Interviewer: Which surface of the target does this binder cover?

Designer: A patch of strands, with neighboring loops and a short stretch of helix, on a DUF1840 domain-containing protein from Pseudomonadota. The 79-residue minibinder lays its second and third helices across it.

Interviewer: The target sequence is: MLVVFTNKSGGTVEMFEKVALQMIKLMGRREAIPSAISKEDLPKALAQLKAELARLDPPASQDQGQGSDDDDEPKSIGLSTRAFPLIELIEHTIHTDSFLMWDYS

The binder starts as: PSPEELEKEMEKMLFKLEEMYEKNETLSDEEADKLFAQIFRFFKAFFRFVAKGLISEARRKKLQEMFDRMISLVQKLSQ

A model of the two together, with the target as the first chain:
């Protein structure tokens, strides 16, 4: 199943449910769909997501050639790459003073 | 429903959330999940009205502020 993240302006990022649930967990939120993060809490959630990605996918490990596009359990390799569109959406969402929300597509 | 009916329904939920907050009430995880699901039903209706050009700029801004407050309150009550 696909999960869609969006904001009050209608920007979107889609990802597979398993990846989305991991992103939600890394933002410090309970793995609930649908759910949301208020504009007041979103900067902290983004900071936590970035910190967790650095821990799970450190720069030294990103050179490894172990790519698996359909792995049910995200590997440390490529996790930051898969998170990048969501990070960009969240940064824009913060800039526009908006909440972030997500639901099944 | 109409944009006016959507606003009235959102006002009812917001009034109840504000009252719960003043009384220092809390939401269980299950209650919070149900409220977010309702907020998302409101949000889907809101975007349909926007896409159809059925919402004034003033009403659009008011409803966006109500979404901000509703989401904030559900989070605060869920702690």
């Amino acid at each position: 199943m696909l999960v869609v993240f969006t904001n009050k302006s209608g920007g979107t990022v889609e990802m597979f449910e398993k990846v989305a649930l991991q992103m939600i967990k890394l933002m410090g939120r309970r793995e609930a769909i649908p759910s949301a993060i208020s504009k007041e809490d979103l900067p902290k959630a983004l900071a936590q997501l970035k910190a967790e990605l650095a821990r799970l996918d450190p720069p030294a490990s990103q050179d490894q050639g172990q790519g698996s596009d359909d792995d049910d359990e995200p590997k440390s390799i490529g996790l930051s790459t898969r998170a990048f569109p969501l990070i960009e959406l969240i940064e824009h969402t913060i800039h526009t003073d908006s909440f972030l929300m997500w639901d099944y597509s | 429903p109409s944009p006016e009916e959507l606003e009235k329904e959102m006002e009812k939920m917001l009034f109840k959330l504000e009252e719960m907050y003043e009384k220092n009430e809390t939401l269980s995880d299950e209650e919070a999940d149900k409220l977010f699901a309702q907020i998302f039903r409101f949000f889907k209706a809101f975007f349909r009205f926007v896409a159809k050009g059925l919402i004034s700029e003033a009403r659009r801004k008011k409803l966006q502020e109500m979404f901000d407050r509703m989401i904030s309150l559900v989070q605060k009550l869920s702690q």

What kind of evidence is there?

Designer: All structures and shifts in binding here are computed, not measured. Each binder mutant is compared with the parent, the best design so far.

Interviewer: What about F to S at position 43 with I to E at position 71?

Designer: F43, on helix 2, rests against target K8, F99 and M101, and I71, on helix 3, against target A36, S38 and F99. The pair is predicted to be severely deleterious. No reliable pose emerges, plausibly because polar side chains cover this hydrophobic patch poorly.

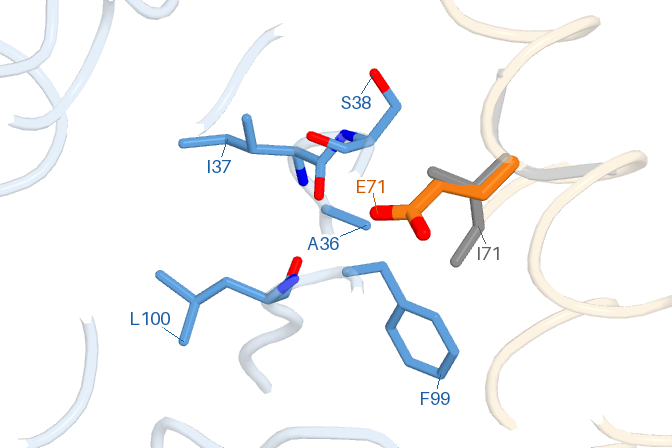
I to E at position 71, overlaid on the parent's pose near target A36, S38 and F99, with the old side chain gray, the new orange and target residues blue. Throughout, dashed lines are the polar contacts of just the one model drawn; the text counts only contacts that most of the models share.

Interviewer: And D to E at position 29 with Q to I at position 75?

Designer: D29, on helix 2, forms a salt bridge with target R30, while Q75, on helix 3, hydrogen-bonds to target R29, S38 and D41. Predicted affinity falls sharply. E29 only grazes target R30, and I75 leans on target I37 and S38. Loosening the hold on the target's arginines may be the cost.

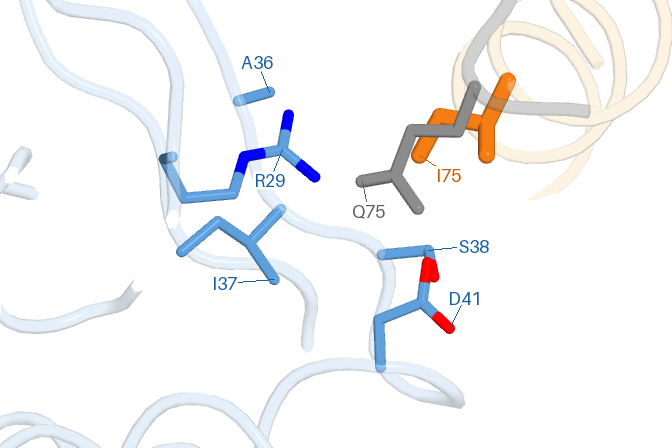
Q to I at position 75, beside target R29, I37, S38 and D41.

Interviewer: D to Y at position 33, plus F to K at position 43?

Designer: D33, on helix 2, pairs with target R30, and F43 covers target K8, F99 and M101. This mutant badly underperforms in silico and cannot be placed with confidence. A lysine would probably bury charge beside the target's own K8.

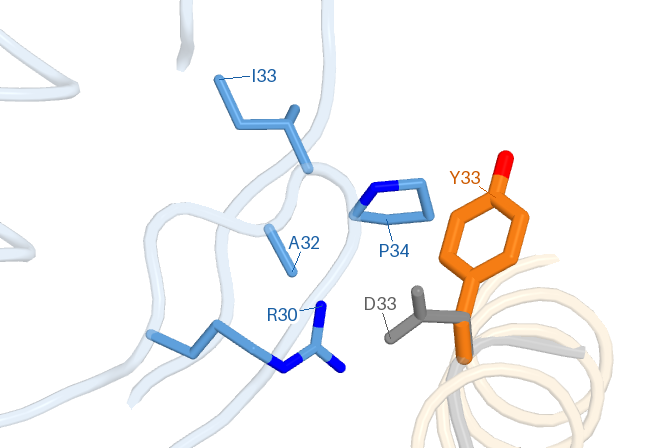
D to Y at position 33, overlaid on the parent's pose near target R30 and P34.

Interviewer: How about D to V at position 33 and F to W at position 36?

Designer: D33 has that salt bridge, and F36, a helical turn along, lies on target S35 and A36. The combination is computed to be unfavorable. W36 reaches target P34 and hydrogen-bonds to S35, but V33 merely brushes P34. The lost bridge may outweigh the additions, or the larger ring may fit poorly.

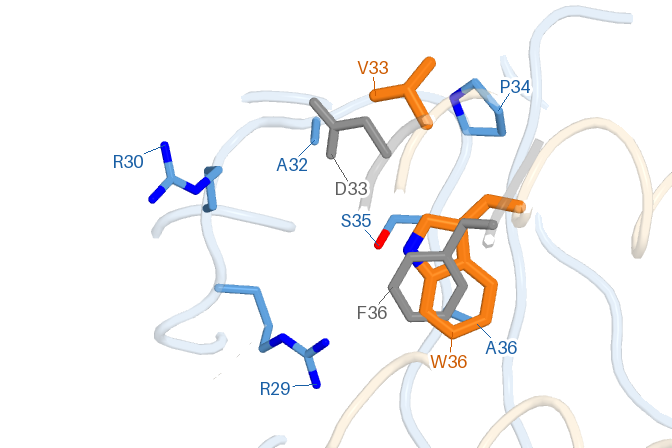
F to W at position 36 and D to V at position 33, with target R30, P34, S35 and A36.

Interviewer: F to I at position 36 with Q to H at position 75?

Designer: F36 meets target S35 and A36, and Q75 bonds to target R29, S38 and D41. Predicted affinity falls. I36 keeps the same neighbors, while H75 bonds to target R29 and the A36 backbone but no longer to S38 or D41. Either the missing flat ring at 36 or the rearranged bonds could be responsible.

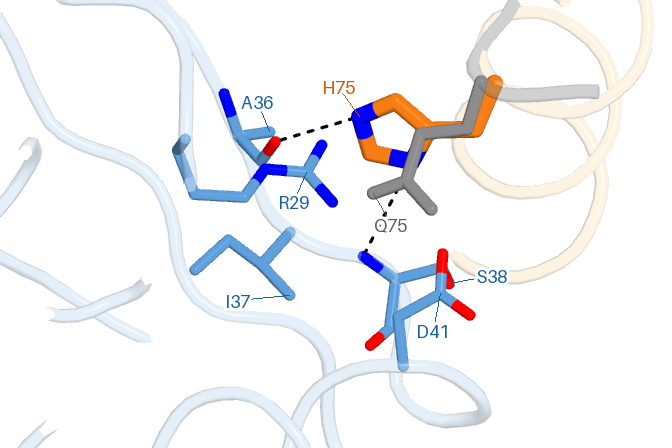
Q to H at position 75, near target R29, A36, S38 and D41.

Interviewer: What follows from F to H at position 36 and D to Y at position 68?

Designer: F36 sits on target S35 and A36, and D68, on helix 3, forms salt bridges with target K8 and K39. The mutations are predicted to be highly damaging. H36 hydrogen-bonds to target S35 but leaves A36. Y68 spreads over target K39, D97, S98 and F99, which apparently cannot make up for the lost packing and charge pairing.

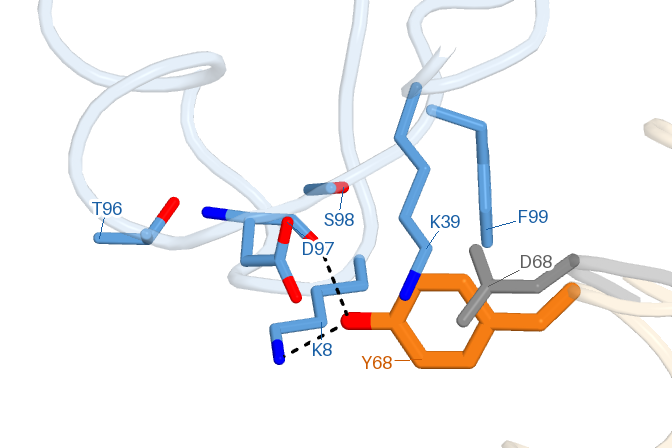
D to Y at position 68, among target K8, K39, D97 and F99.

Interviewer: F to L at position 47, together with Q to E at position 75?

Designer: F47, on helix 2, touches target G10, and Q75 bonds to target R29, S38 and D41. Predicted affinity rises, and this mutant becomes the parent. L47 still meets target G10. E75 keeps hydrogen bonds to target S38 and gains a salt bridge with R29, perhaps outweighing repulsion from nearby D41, though the leucine may also contribute.

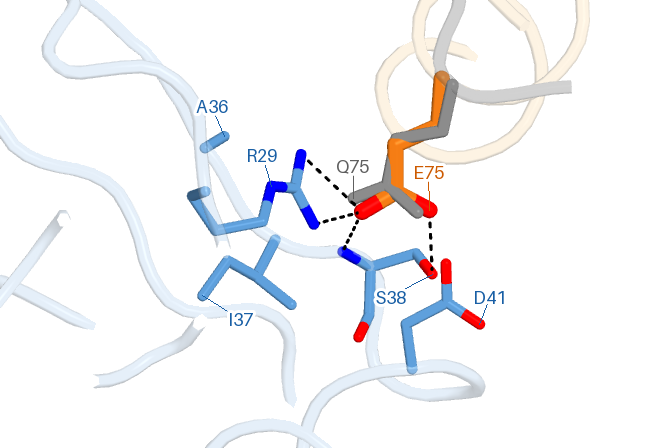
Q to E at position 75, beside target R29, S38 and D41.

Interviewer: And I to V at position 71 with E to Q at position 75?

Designer: I71 contacts target A36, S38 and F99, and E75 pairs with target R29. The mutant underperforms in silico. V71 has the same partners with less bulk, and Q75 returns to hydrogen bonding without the salt bridge. Either loss could matter.

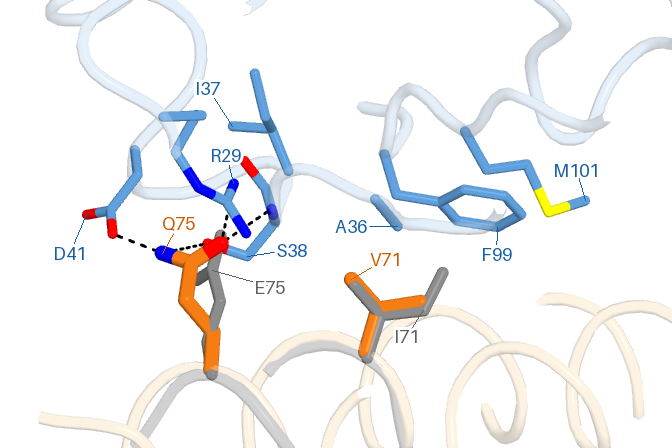
E to Q at position 75 and I to V at position 71, with target R29, S38, D41 and F99.

Interviewer: F to N at position 43, plus I to R at position 71?

Designer: In this parent, F43 lies against target T6, N7, K8, F99 and M101, and I71 against target A36, S38 and F99. The result is computed to be very unfavorable. There is no trustworthy pose, again suggesting that the area around target F99 needs nonpolar cover.

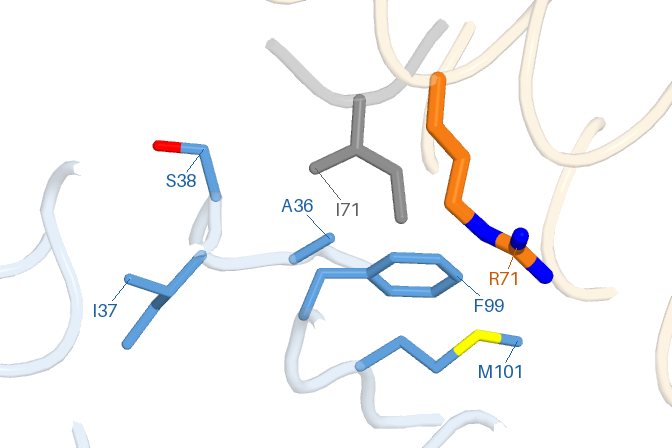
I to R at position 71, near target A36, S38, F99 and M101.

Interviewer: What about F to P at position 36 and F to Y at position 43?

Designer: F36 covers target S35 and A36, and F43 spans target T6 through K8, F99 and M101. Predicted affinity falls steeply. P36 retains only target S35, Y43 keeps only target F99 and M101, and binder D29 loses its salt bridge. Proline probably distorts helix 2, and the added hydroxyl may not fit.

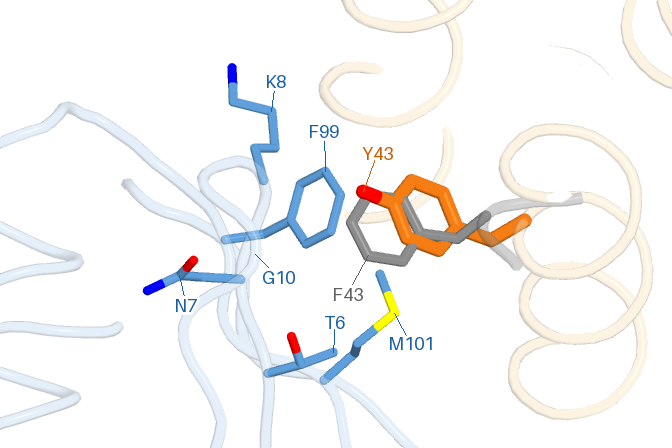
F to Y at position 43, among target T6, K8, F99 and M101.

Interviewer: F to Y at position 40 with E to W at position 75?

Designer: F40, on helix 2, lies along target strand residues M101, W102 and D103, while E75 engages target R29, I37, S38 and D41. The pair is predicted to be beneficial, and both mutations pass into the new parent. Y40 adds target T6, and W75 rests on target R29. Binder E65 also takes over from D68 in the salt bridge to target K39. Tryptophan against arginine, with no repulsion from target D41, could explain the gain, but neither mutation is isolated.

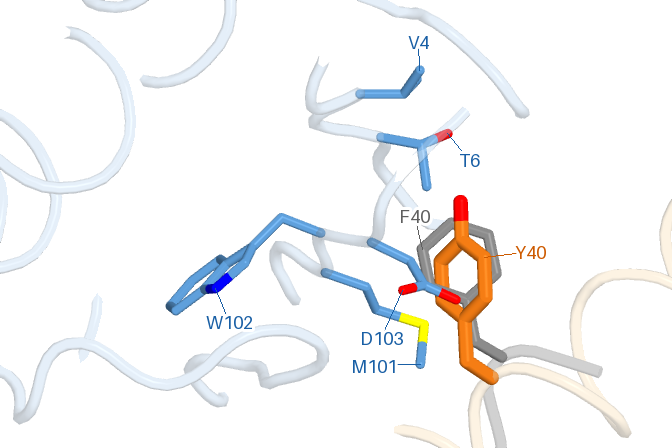
F to Y at position 40, with target T6, M101, W102 and D103.

Interviewer: How about F to W at position 36 and F to D at position 43?

Designer: F36 still touches target S35 and A36, and F43 touches target T6, K8, F99 and M101. This is predicted to be strongly deleterious. No dependable complex appears, likely because a short, charged aspartate cannot replace a ring on hydrophobic surface.

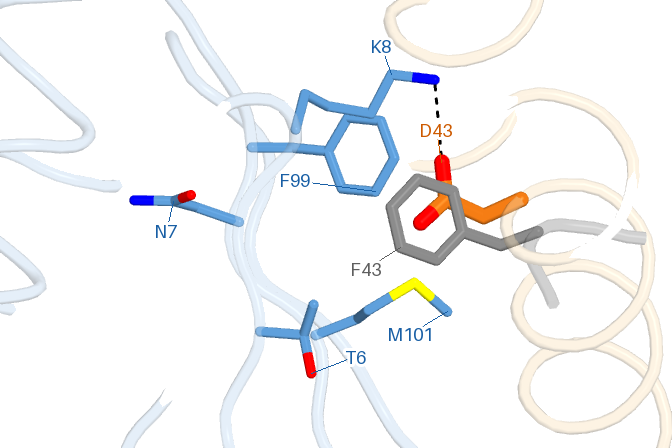
F to D at position 43, near target T6, K8, F99 and M101.

Interviewer: Y to K at position 40, plus E to K at position 65?

Designer: Y40 covers target T6 and M101 through D103, and E65, on helix 3, pairs with target K39 close to D97. The mutant underperforms in silico by a wide margin. Its placement is uncertain, but it presumably gives up aromatic packing and sets a positive charge against target K39.

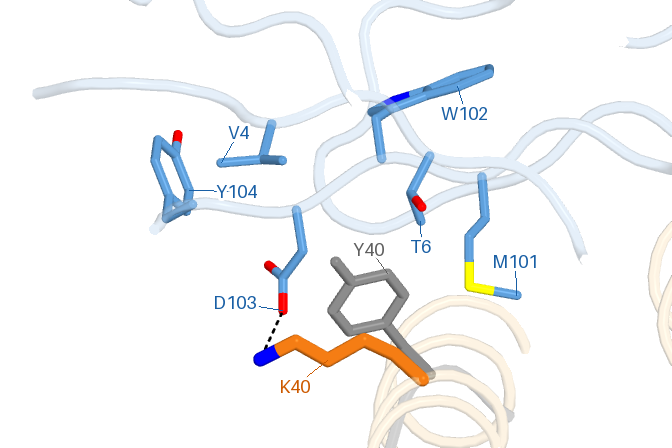
Y to K at position 40, beside target T6, M101, W102 and D103.

Interviewer: And I to M at position 71 with S to G at position 72?

Designer: I71 now nestles among target A36, I37, S38, F99 and M101, while S72 skims target S38 and E40. Together they are predicted to be very damaging. M71 keeps only target A36 and F99, and G72 hardly reaches target E40. Methionine may fill the space less well, and glycine may weaken helix 3.

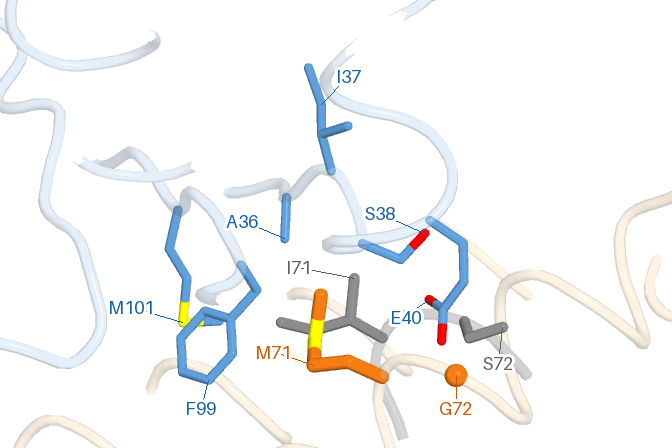
I to M at position 71 and S to G at position 72, with target A36, S38, E40 and F99.

Interviewer: Y to F at position 40, along with F to Y at position 46?

Designer: Y40 contacts target T6 and M101 through D103, and F46, on helix 2, just brushes target K8. The change is predicted to be neutral, so the parent stays. F40 loses target T6 but keeps the rest, and Y46 remains peripheral. That suggests the ring at 40 matters more than its hydroxyl.

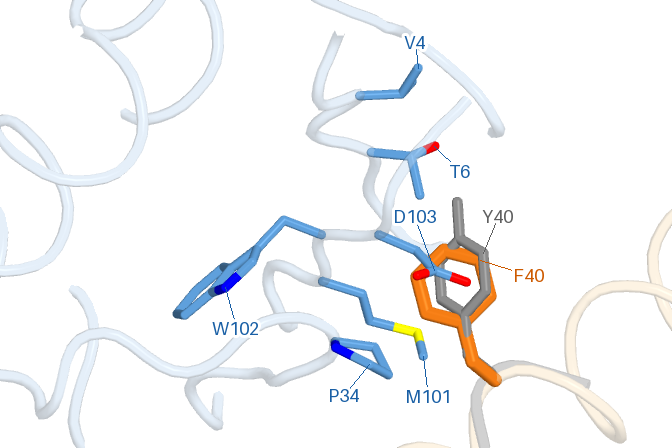
Y to F at position 40, near target T6, M101, W102 and D103.

Interviewer: What about F to L at position 36 and D to E at position 68?

Designer: F36 rests on target S35 and A36, while D68 lies against target K39 and hydrogen-bonds to its backbone. Predicted affinity falls a long way. L36 loses target A36, and E68 touches target K39 and F99 without the backbone bond. Salt bridges from binder E65 to target K39 and binder K76 to target E40 also vanish, so these modest substitutions may shift how the helices sit.

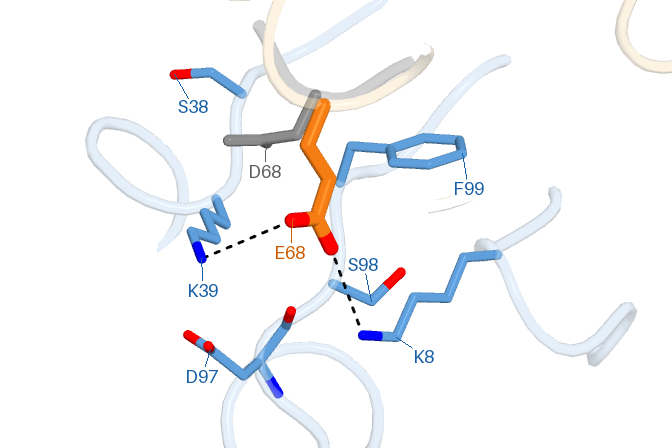
D to E at position 68, among target K8, K39 and F99.

Interviewer: Which design comes out best overall?

Designer: The one carrying F to Y at position 40, F to L at position 47 and, by way of glutamate, Q to W at position 75. It far outperforms the starting design in silico.

Its sequence is: PSPEELEKEMEKMLFKLEEMYEKNETLSDEEADKLFAQIYRFFKAFLRFVAKGLISEARRKKLQEMFDRMISLVWKLSQ

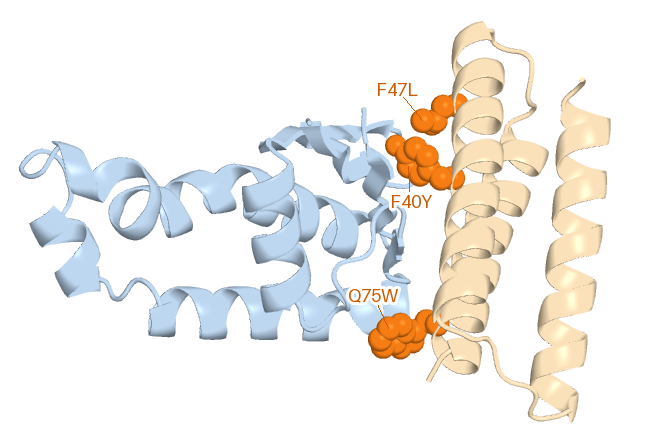
The whole final complex, with the target pale blue, the binder pale orange and the side chains that differ from the start as orange spheres.

Interviewer: So what does this target want from a binder?

Designer: Mutations come in pairs, so individual preferences are inferences. The predictions favor a hydrophobic center: binder F43, F67 and I71 around target F99, phenylalanine or tyrosine at 40 along target M101 through D103, and F36 over target S35 and A36. Leucine suffices at 47.

Around that center, they favor binder D29 and D33 facing target R30, binder E65 and D68 beside target K39, and tryptophan or glutamate at 75 to engage target R29. They disfavor polar or charged replacements at 43 and 71, lysine at 40, and proline or glycine within the contacting helices. Even conservative swaps at 36, 68 and 71 appear only in mutants with lower predicted affinity, so shape seems to matter as well as chemistry.